Tuning a nanobody against the nuclease YqgF

The target is the pre-16S rRNA-processing nuclease YqgF from Cyanophyceae, and the binder is a 113-residue nanobody, numbered sequentially along its chain. All structures and binding effects here are computed predictions, and none comes from a laboratory measurement.

Target sequence: MIYLGFDPGQQKCGVAVMDDDRQLYHHAVVSTEDSLSEILMLCDRYKVEHLIMGDQTAAKTWYDRLKTTFPQLPLTLVDERNSSLEARERYWEMYPPRGLDRLIPKGLRQPEGPIDGIVAILLIERYWQGQISRRRF

Starting nanobody: QVQLQESGGGLVQPGGSLRLSCAASGTIFNSNVLGWYRQAPGKERELVASISKSGYKYYAESVEGRFTISRDNVKNTLYLQMNSLKPEDTAMYYCRDFETNSWGQGTQVTVSS

Predicted starting complex, target first:
Amino acid sequence: MIYLGFDPGQQKCGVAVMDDDRQLYHHAVVSTEDSLSEILMLCDRYKVEHLIMGDQTAAKTWYDRLKTTFPQLPLTLVDERNSSLEARERYWEMYPPRGLDRLIPKGLRQPEGPIDGIVAILLIERYWQGQISRRRF
Amino acid sequence: QVQLQESGGGLVQPGGSLRLSCAASGTIFNSNVLGWYRQAPGKERELVASISKSGYKYYAESVEGRFTISRDNVKNTLYLQMNSLKPEDTAMYYCRDFETNSWGQGTQVTVSS
């Protein structure tokens, strides 16, 4: 099964595409304005079968947009509390520091870019762990 | 409610061109994500192209380089310019407003010698 994870934000959104074998096909940060088009492209390209999204304050608006756009796809809300902190730790596992950056203490290291795409990966993983949001829309 | 009407389909020889139009009435056309789908006989409806609010465009691999999506926000019209048409492009073509899940009635495109 192919999953799309979606981390909505006010300025930028995170997206990720993964399968049941935890294979990562895509992750990115996209402007909020272009996010629906990105999701459309990814769903078509990868034949996505299930949408996973975070349950933040903007979640109601995005839930309604995604249900309207993809009425036949399952859409599940996932608890995203502390997901940004967890994504920072995951960033360094995926992109270990190289060269002189290895000398910087872990607590002082900064990712080179926005981590919202990694948050989208974590949302899919939280779904597999049963961390379903209790929010109702 | 957005109302959508396609036009511009027809019969054309392989290698020919057609331009499809989708006229919209009703609410805010220029802020919505719009697209074209097609359905050939016995096949599932498939996405052909989409255009975002900012003008960002997506094309299915089967049509990339041959088709161009565009819109005119003054006329509230979505276009699909289809060049280098192949028999495989034969289908009913539909426009869609993704924000309202509104569909047109479709326009037939037939590519045949």

The starting design sits across two helical stretches of the target. On the first, CDR2 covers an acidic patch: Lys53 and Ser54 rest against the target's Glu33, Ser52 and Ser54 hydrogen bond to its Asp34, and Tyr56 lies against that same aspartate. Further along, the binder's Tyr58 touches Met41 and hydrogen bonds to Asp44, framework Leu47 also meets Asp44, and Val33 of CDR1 contacts Leu36.

CDR3 reaches the second stretch. Its Arg96 hydrogen bonds to the backbone of the target's Thr69, Glu99 forms a salt bridge with Arg65, and Asn101 leans on Thr68. Phe98 lies against Leu40 and Thr69, bonding to the latter through its own backbone. Each round mutates the baseline, meaning the best design so far.

1. The V33A, Y56W, Y58T variant is predicted to underperform the baseline. It has no reliable pose, so only the old contacts offer clues. Alanine and threonine shorten side chains that reached the target's Leu36, Met41 and Asp44, while tryptophan adds bulk beside Asp34. Any of these could be responsible, and the baseline stays.

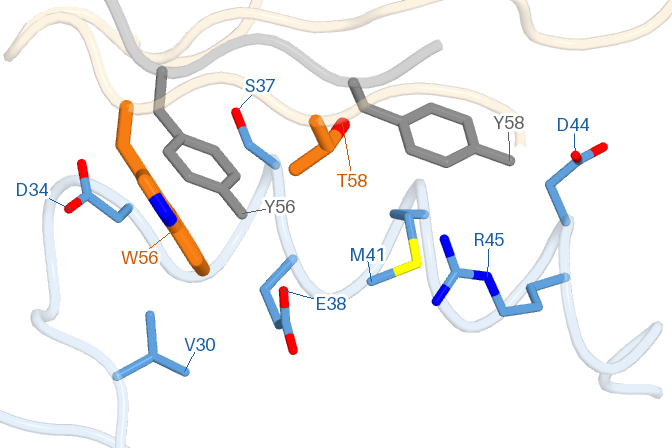
Y56W and Y58T near the target's Asp34, Met41 and Asp44, with old side chains in gray, new ones in orange and target residues in blue. Throughout, dashed lines are the polar contacts of just the one model drawn; the discussion ignores those that don't recur across predictions.

2. For E99D, predicted affinity is severely compromised. Glu99 pairs with the target's Arg65, and aspartate offers the same charge on a chain one carbon shorter. The variant cannot be placed with confidence, but a reasonable inference is that the salt bridge needs glutamate's reach. Glu99 stays.

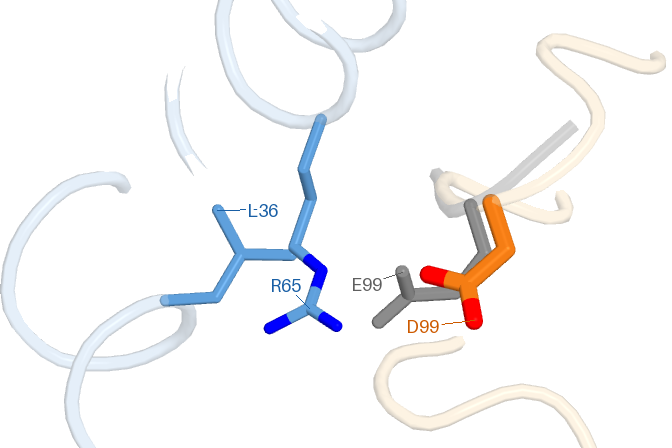
E99D with the target's Leu36 and Arg65.

3. With Y56R, the binder is expected to bind much better. Tyrosine only lay against the target's Asp34, whereas arginine keeps that contact and adds a salt bridge to Glu38. A long, positive side chain suits this acidic surface, which probably explains the gain. Elsewhere, the binder's Val33 picks up Ser37, while Ser52 loses its hydrogen bond to Asp34 and Ser54 its contact with Glu33. This becomes the baseline.

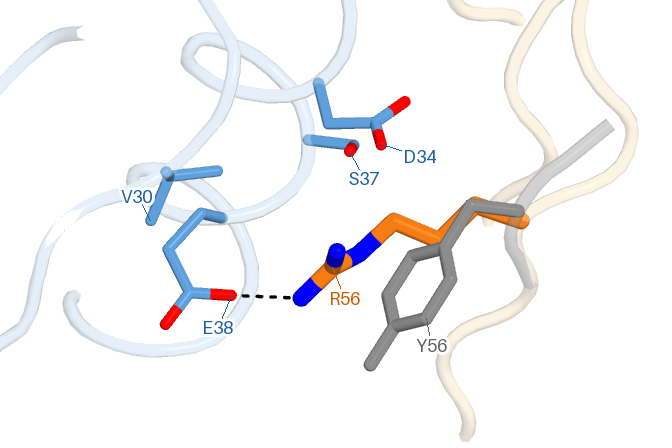
Y56R beside the target's Asp34, Ser37 and Glu38.

4. After N32D, Y58W and R96L, modelled binding deteriorates sharply. No dependable pose emerges. Asn32 was hydrogen bonded to the backbone of the target's Glu33, and aspartate would bring negative charge to that acidic area. Tryptophan replaces the tyrosine that bonded to Asp44, and leucine cannot make Arg96's bond to Thr69. The effects cannot be separated, and all three are dropped.

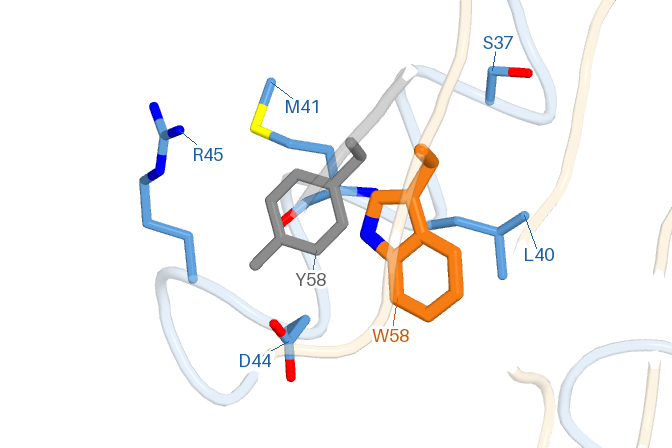
Y58W near the target's Leu40, Met41 and Asp44.

5. The Y58E variant falls far below the baseline in predicted binding. Its pose is uncertain, though the chemistry suggests a cause. Glutamate gives up the ring that lay against the target's Met41 and Asp44, and puts a negative charge near both Glu38 and Asp44, where repulsion is likely. The mutation is discarded.

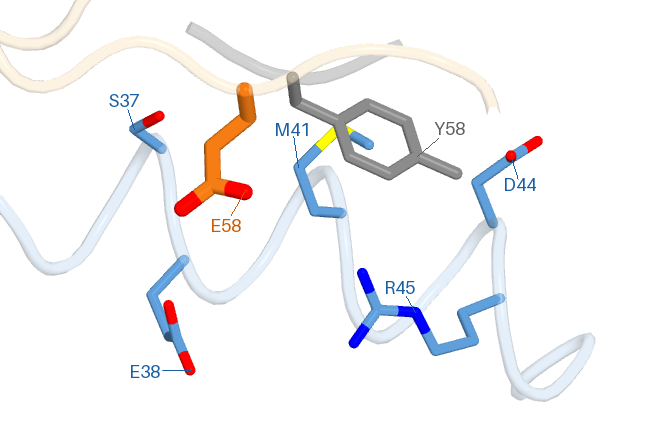
Y58E among the target's Glu38, Met41 and Asp44.

6. For V33N, R96Y and E99Y together, computed affinity is badly compromised. Val33 was nestled against the target's Leu36, Ser37 and Leu40, a largely hydrophobic spot that probably suits asparagine poorly. The tyrosines displace the residues that bonded to Thr69 and Arg65. Without a trustworthy pose or separate tests, no single mutation can be blamed, and none is kept.

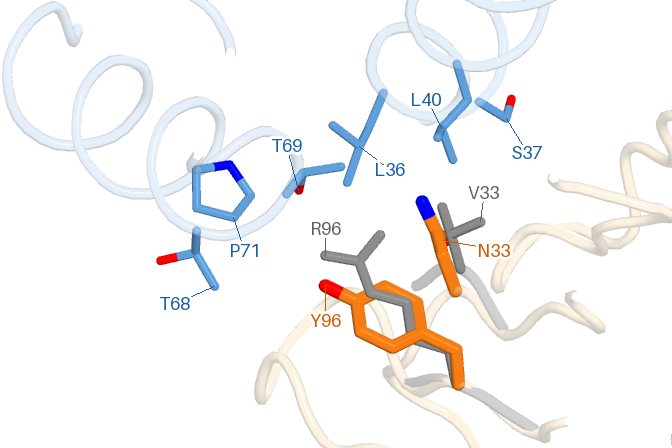
V33N and R96Y, laid onto the earlier design's pose, with the target's Leu36, Leu40 and Thr69.

7. If R96K is made, the binder is predicted to bind much worse. Lysine keeps the charge but is shorter and lacks the flat guanidinium group that bonded to the backbone of the target's Thr69. The model finds no convincing placement, so the cause is unclear, but positive charge alone does not appear to be enough in this design. Arg96 stays.

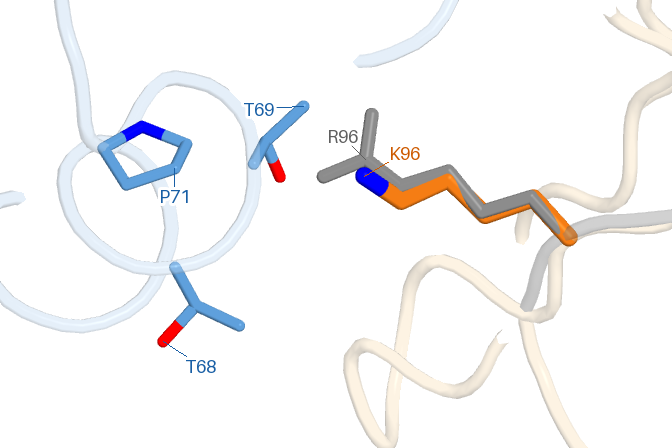
R96K, laid onto the earlier design's pose, near the target's Thr68, Thr69 and Pro71.

8. Following Y58H, R96S and T100N, predicted binding deteriorates greatly. Histidine and serine are shorter than the residues that bonded to the target's Asp44 and Thr69, while Thr100 only grazed Thr68. That makes the first two the likelier culprits, although no firm pose is available to check. The baseline is unchanged.

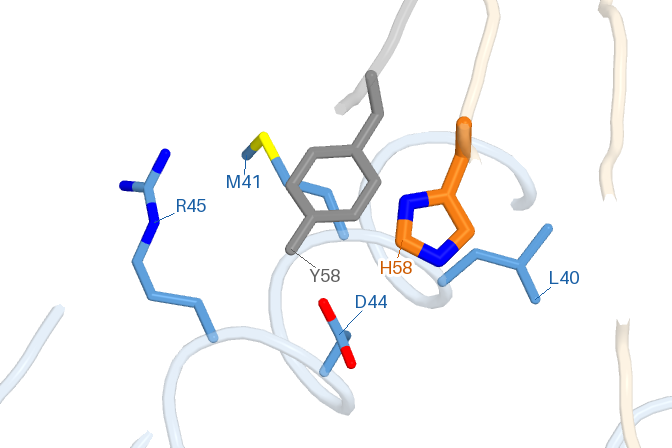
Y58H near the target's Met41, Asp44 and Arg45.

9. The F98A variant is predicted to outperform the baseline. Phenylalanine pressed against the target's Leu40 and Thr69. Alanine gives up that packing, and its backbone hydrogen bonds to Thr69, a bond seen in the starting design but absent from the baseline. The small side chain may let CDR3 settle more comfortably against the helix. Ala98 is carried forward.

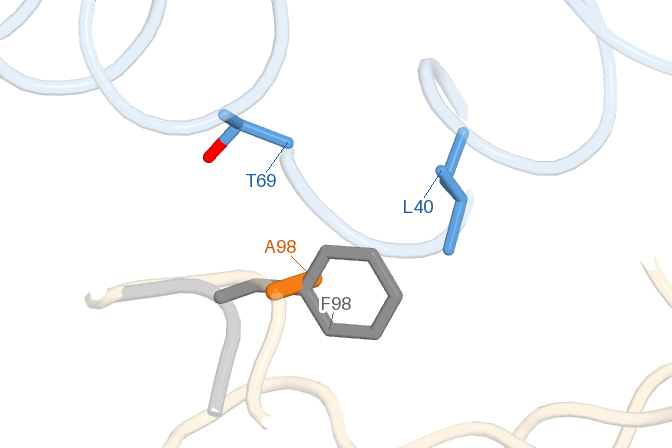
F98A beside the target's Leu40 and Thr69.

10. For A98T, expected affinity is compromised. Threonine touches the target's Leu36, Leu40 and Thr69, and the binder's Ser52 and Ser54 gain contacts with Asp34 and Glu33, but the backbone bond to Thr69 disappears. Together with round 9, this suggests that a close backbone fit is worth more here than extra side-chain packing. Ala98 stays.

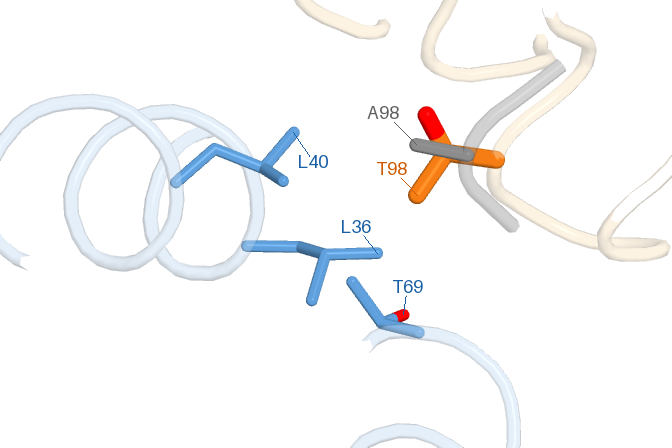
A98T with the target's Leu36, Leu40 and Thr69.

11. With N30S, S50T and Y58R, the binder is predicted to bind better. Arg58 keeps the contact with the target's Met41 and trades tyrosine's bond to Asp44 for a salt bridge with Glu38 and a hydrogen bond to Ser37. Thr50 rests on Ser37, where serine had only brushed Leu40, and position 30 has no stable contact before or after. The binder's Leu47 gains Met41 and a backbone bond to Asp44, and Ser52 packs against Asp34. A second arginine on the acidic helix is a plausible reason for the gain, but it is not tested alone. All three mutations join the baseline.

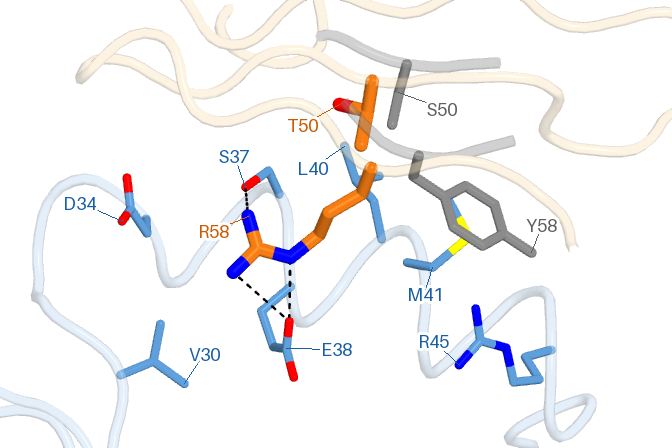
Y58R and S50T with the target's Ser37, Glu38, Leu40 and Met41.

12. After R96Q, modelled binding remains comparable. Glutamine loses the bond to the backbone of the target's Thr69 and only skims Leu40, while the binder's Asn101 gains contact with Thr69. So the arginine's bond seems dispensable in this baseline. The contacts do not explain why lysine fared so differently, though round 7 used an earlier design. Arg96 is retained.

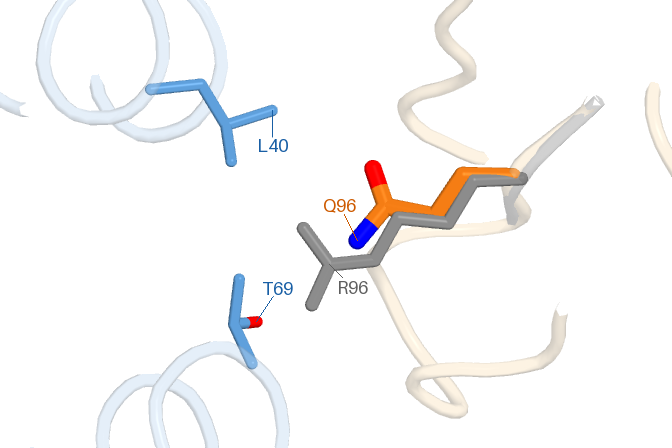
R96Q near the target's Leu40 and Thr69.

13. The S52F, R56Y, R58G variant is predicted to trail the baseline by a wide margin. It yields no credible pose. In the baseline, Arg56 now pairs with the target's Asp34 and Arg58 with Glu38, so both salt bridges are removed. A bulky ring also replaces the serine that hydrogen bonded to Asp34. The result fits the idea that CDR2 needs to complement this acidic patch, and the set is dropped.

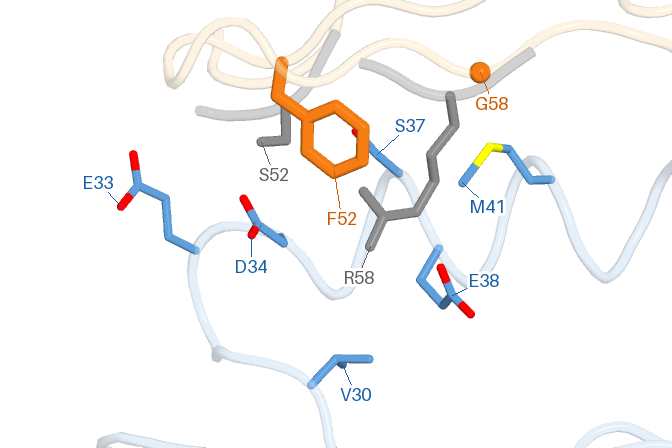
S52F and R58G near the target's Asp34, Ser37, Glu38 and Met41.

14. For T100N, predicted affinity is essentially unaltered. Both side chains make only glancing contact with the target's Thr68, so there is probably little to gain or lose. This also hints that T100N was not the problem in round 8. Thr100 stays.

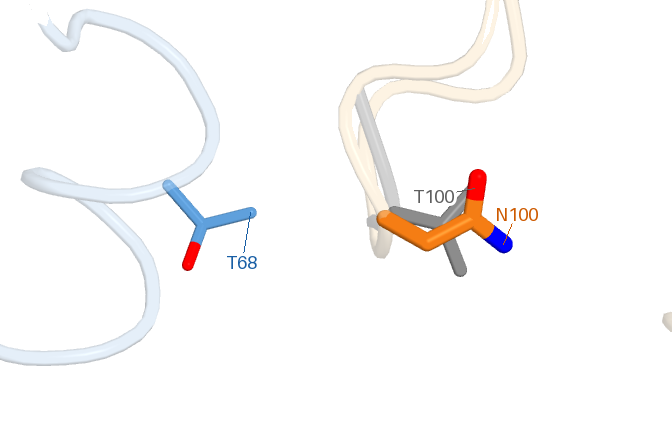
T100N beside the target's Thr68.

15. If R58Y, A98F and N101Q are made, the binder is expected to bind worse. Tyr58 recovers its bond to the target's Asp44 but forfeits arginine's links to Ser37 and Glu38. Phe98 lies against Leu40 and Thr69 without the backbone bond. Gln101 keeps Thr68 and adds a hydrogen bond to Thr69. The binder shifts, with Arg96 bonding to the Thr68 backbone, Val33 leaving Leu36, and Leu47 leaving Leu40 and Met41. The two reversions may account for the decline, in line with rounds 9 and 11, but neither is isolated here. The baseline stands.

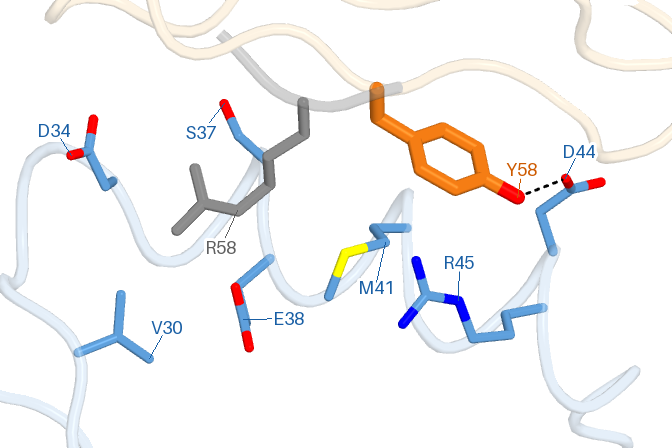
R58Y with the target's Ser37, Glu38, Met41 and Asp44.

16. With S54R, computed binding remains about the same. Serine touched the target's Glu33 and hydrogen bonded to Asp34, while arginine leaves Glu33 and forms a salt bridge with Asp34. Since the binder's Arg56 already pairs with that aspartate, another positive charge may add little. Ser54 stays.

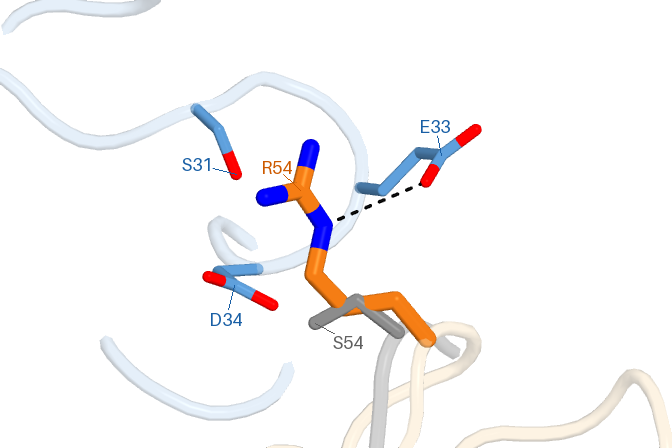
S54R near the target's Ser31, Glu33 and Asp34.

The best design overall comes from round 11 and carries N30S, S50T, Y56R, Y58R and F98A. It is predicted to bind far better than the starting design, and its interface is modelled with confidence.

Final nanobody: QVQLQESGGGLVQPGGSLRLSCAASGTIFSSNVLGWYRQAPGKERELVATISKSGRKRYAESVEGRFTISRDNVKNTLYLQMNSLKPEDTAMYYCRDAETNSWGQGTQVTVSS

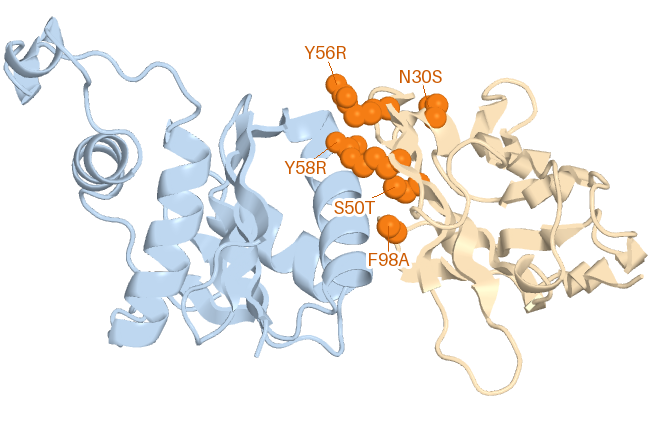
The whole final complex, with the target in pale blue, the binder in pale orange and the side chains that differ from the start as orange spheres.

Against this target, the predictions favor long, positive side chains on CDR2, with Arg56 facing the target's Asp34 and Arg58 facing Glu38. Arg56 has the clearer evidence, since it was tested alone. Small polar residues at binder positions 50, 52 and 54 meet Ser37, Asp34 and Glu33, though arginine at 54 does about as well. Hydrophobic Val33 and Leu47 cover the target's Leu36, Leu40 and Met41.

In CDR3, the predictions favor alanine at 98, with its backbone bonded to the target's Thr69, and a full-length glutamate at 99 to reach Arg65. Position 96 accepts arginine or, in the final design, glutamine, and position 100 takes threonine or asparagine. They argue against negative charge at 58, larger side chains at 98, a shorter acid at 99, and assuming that lysine can stand in for arginine at 96.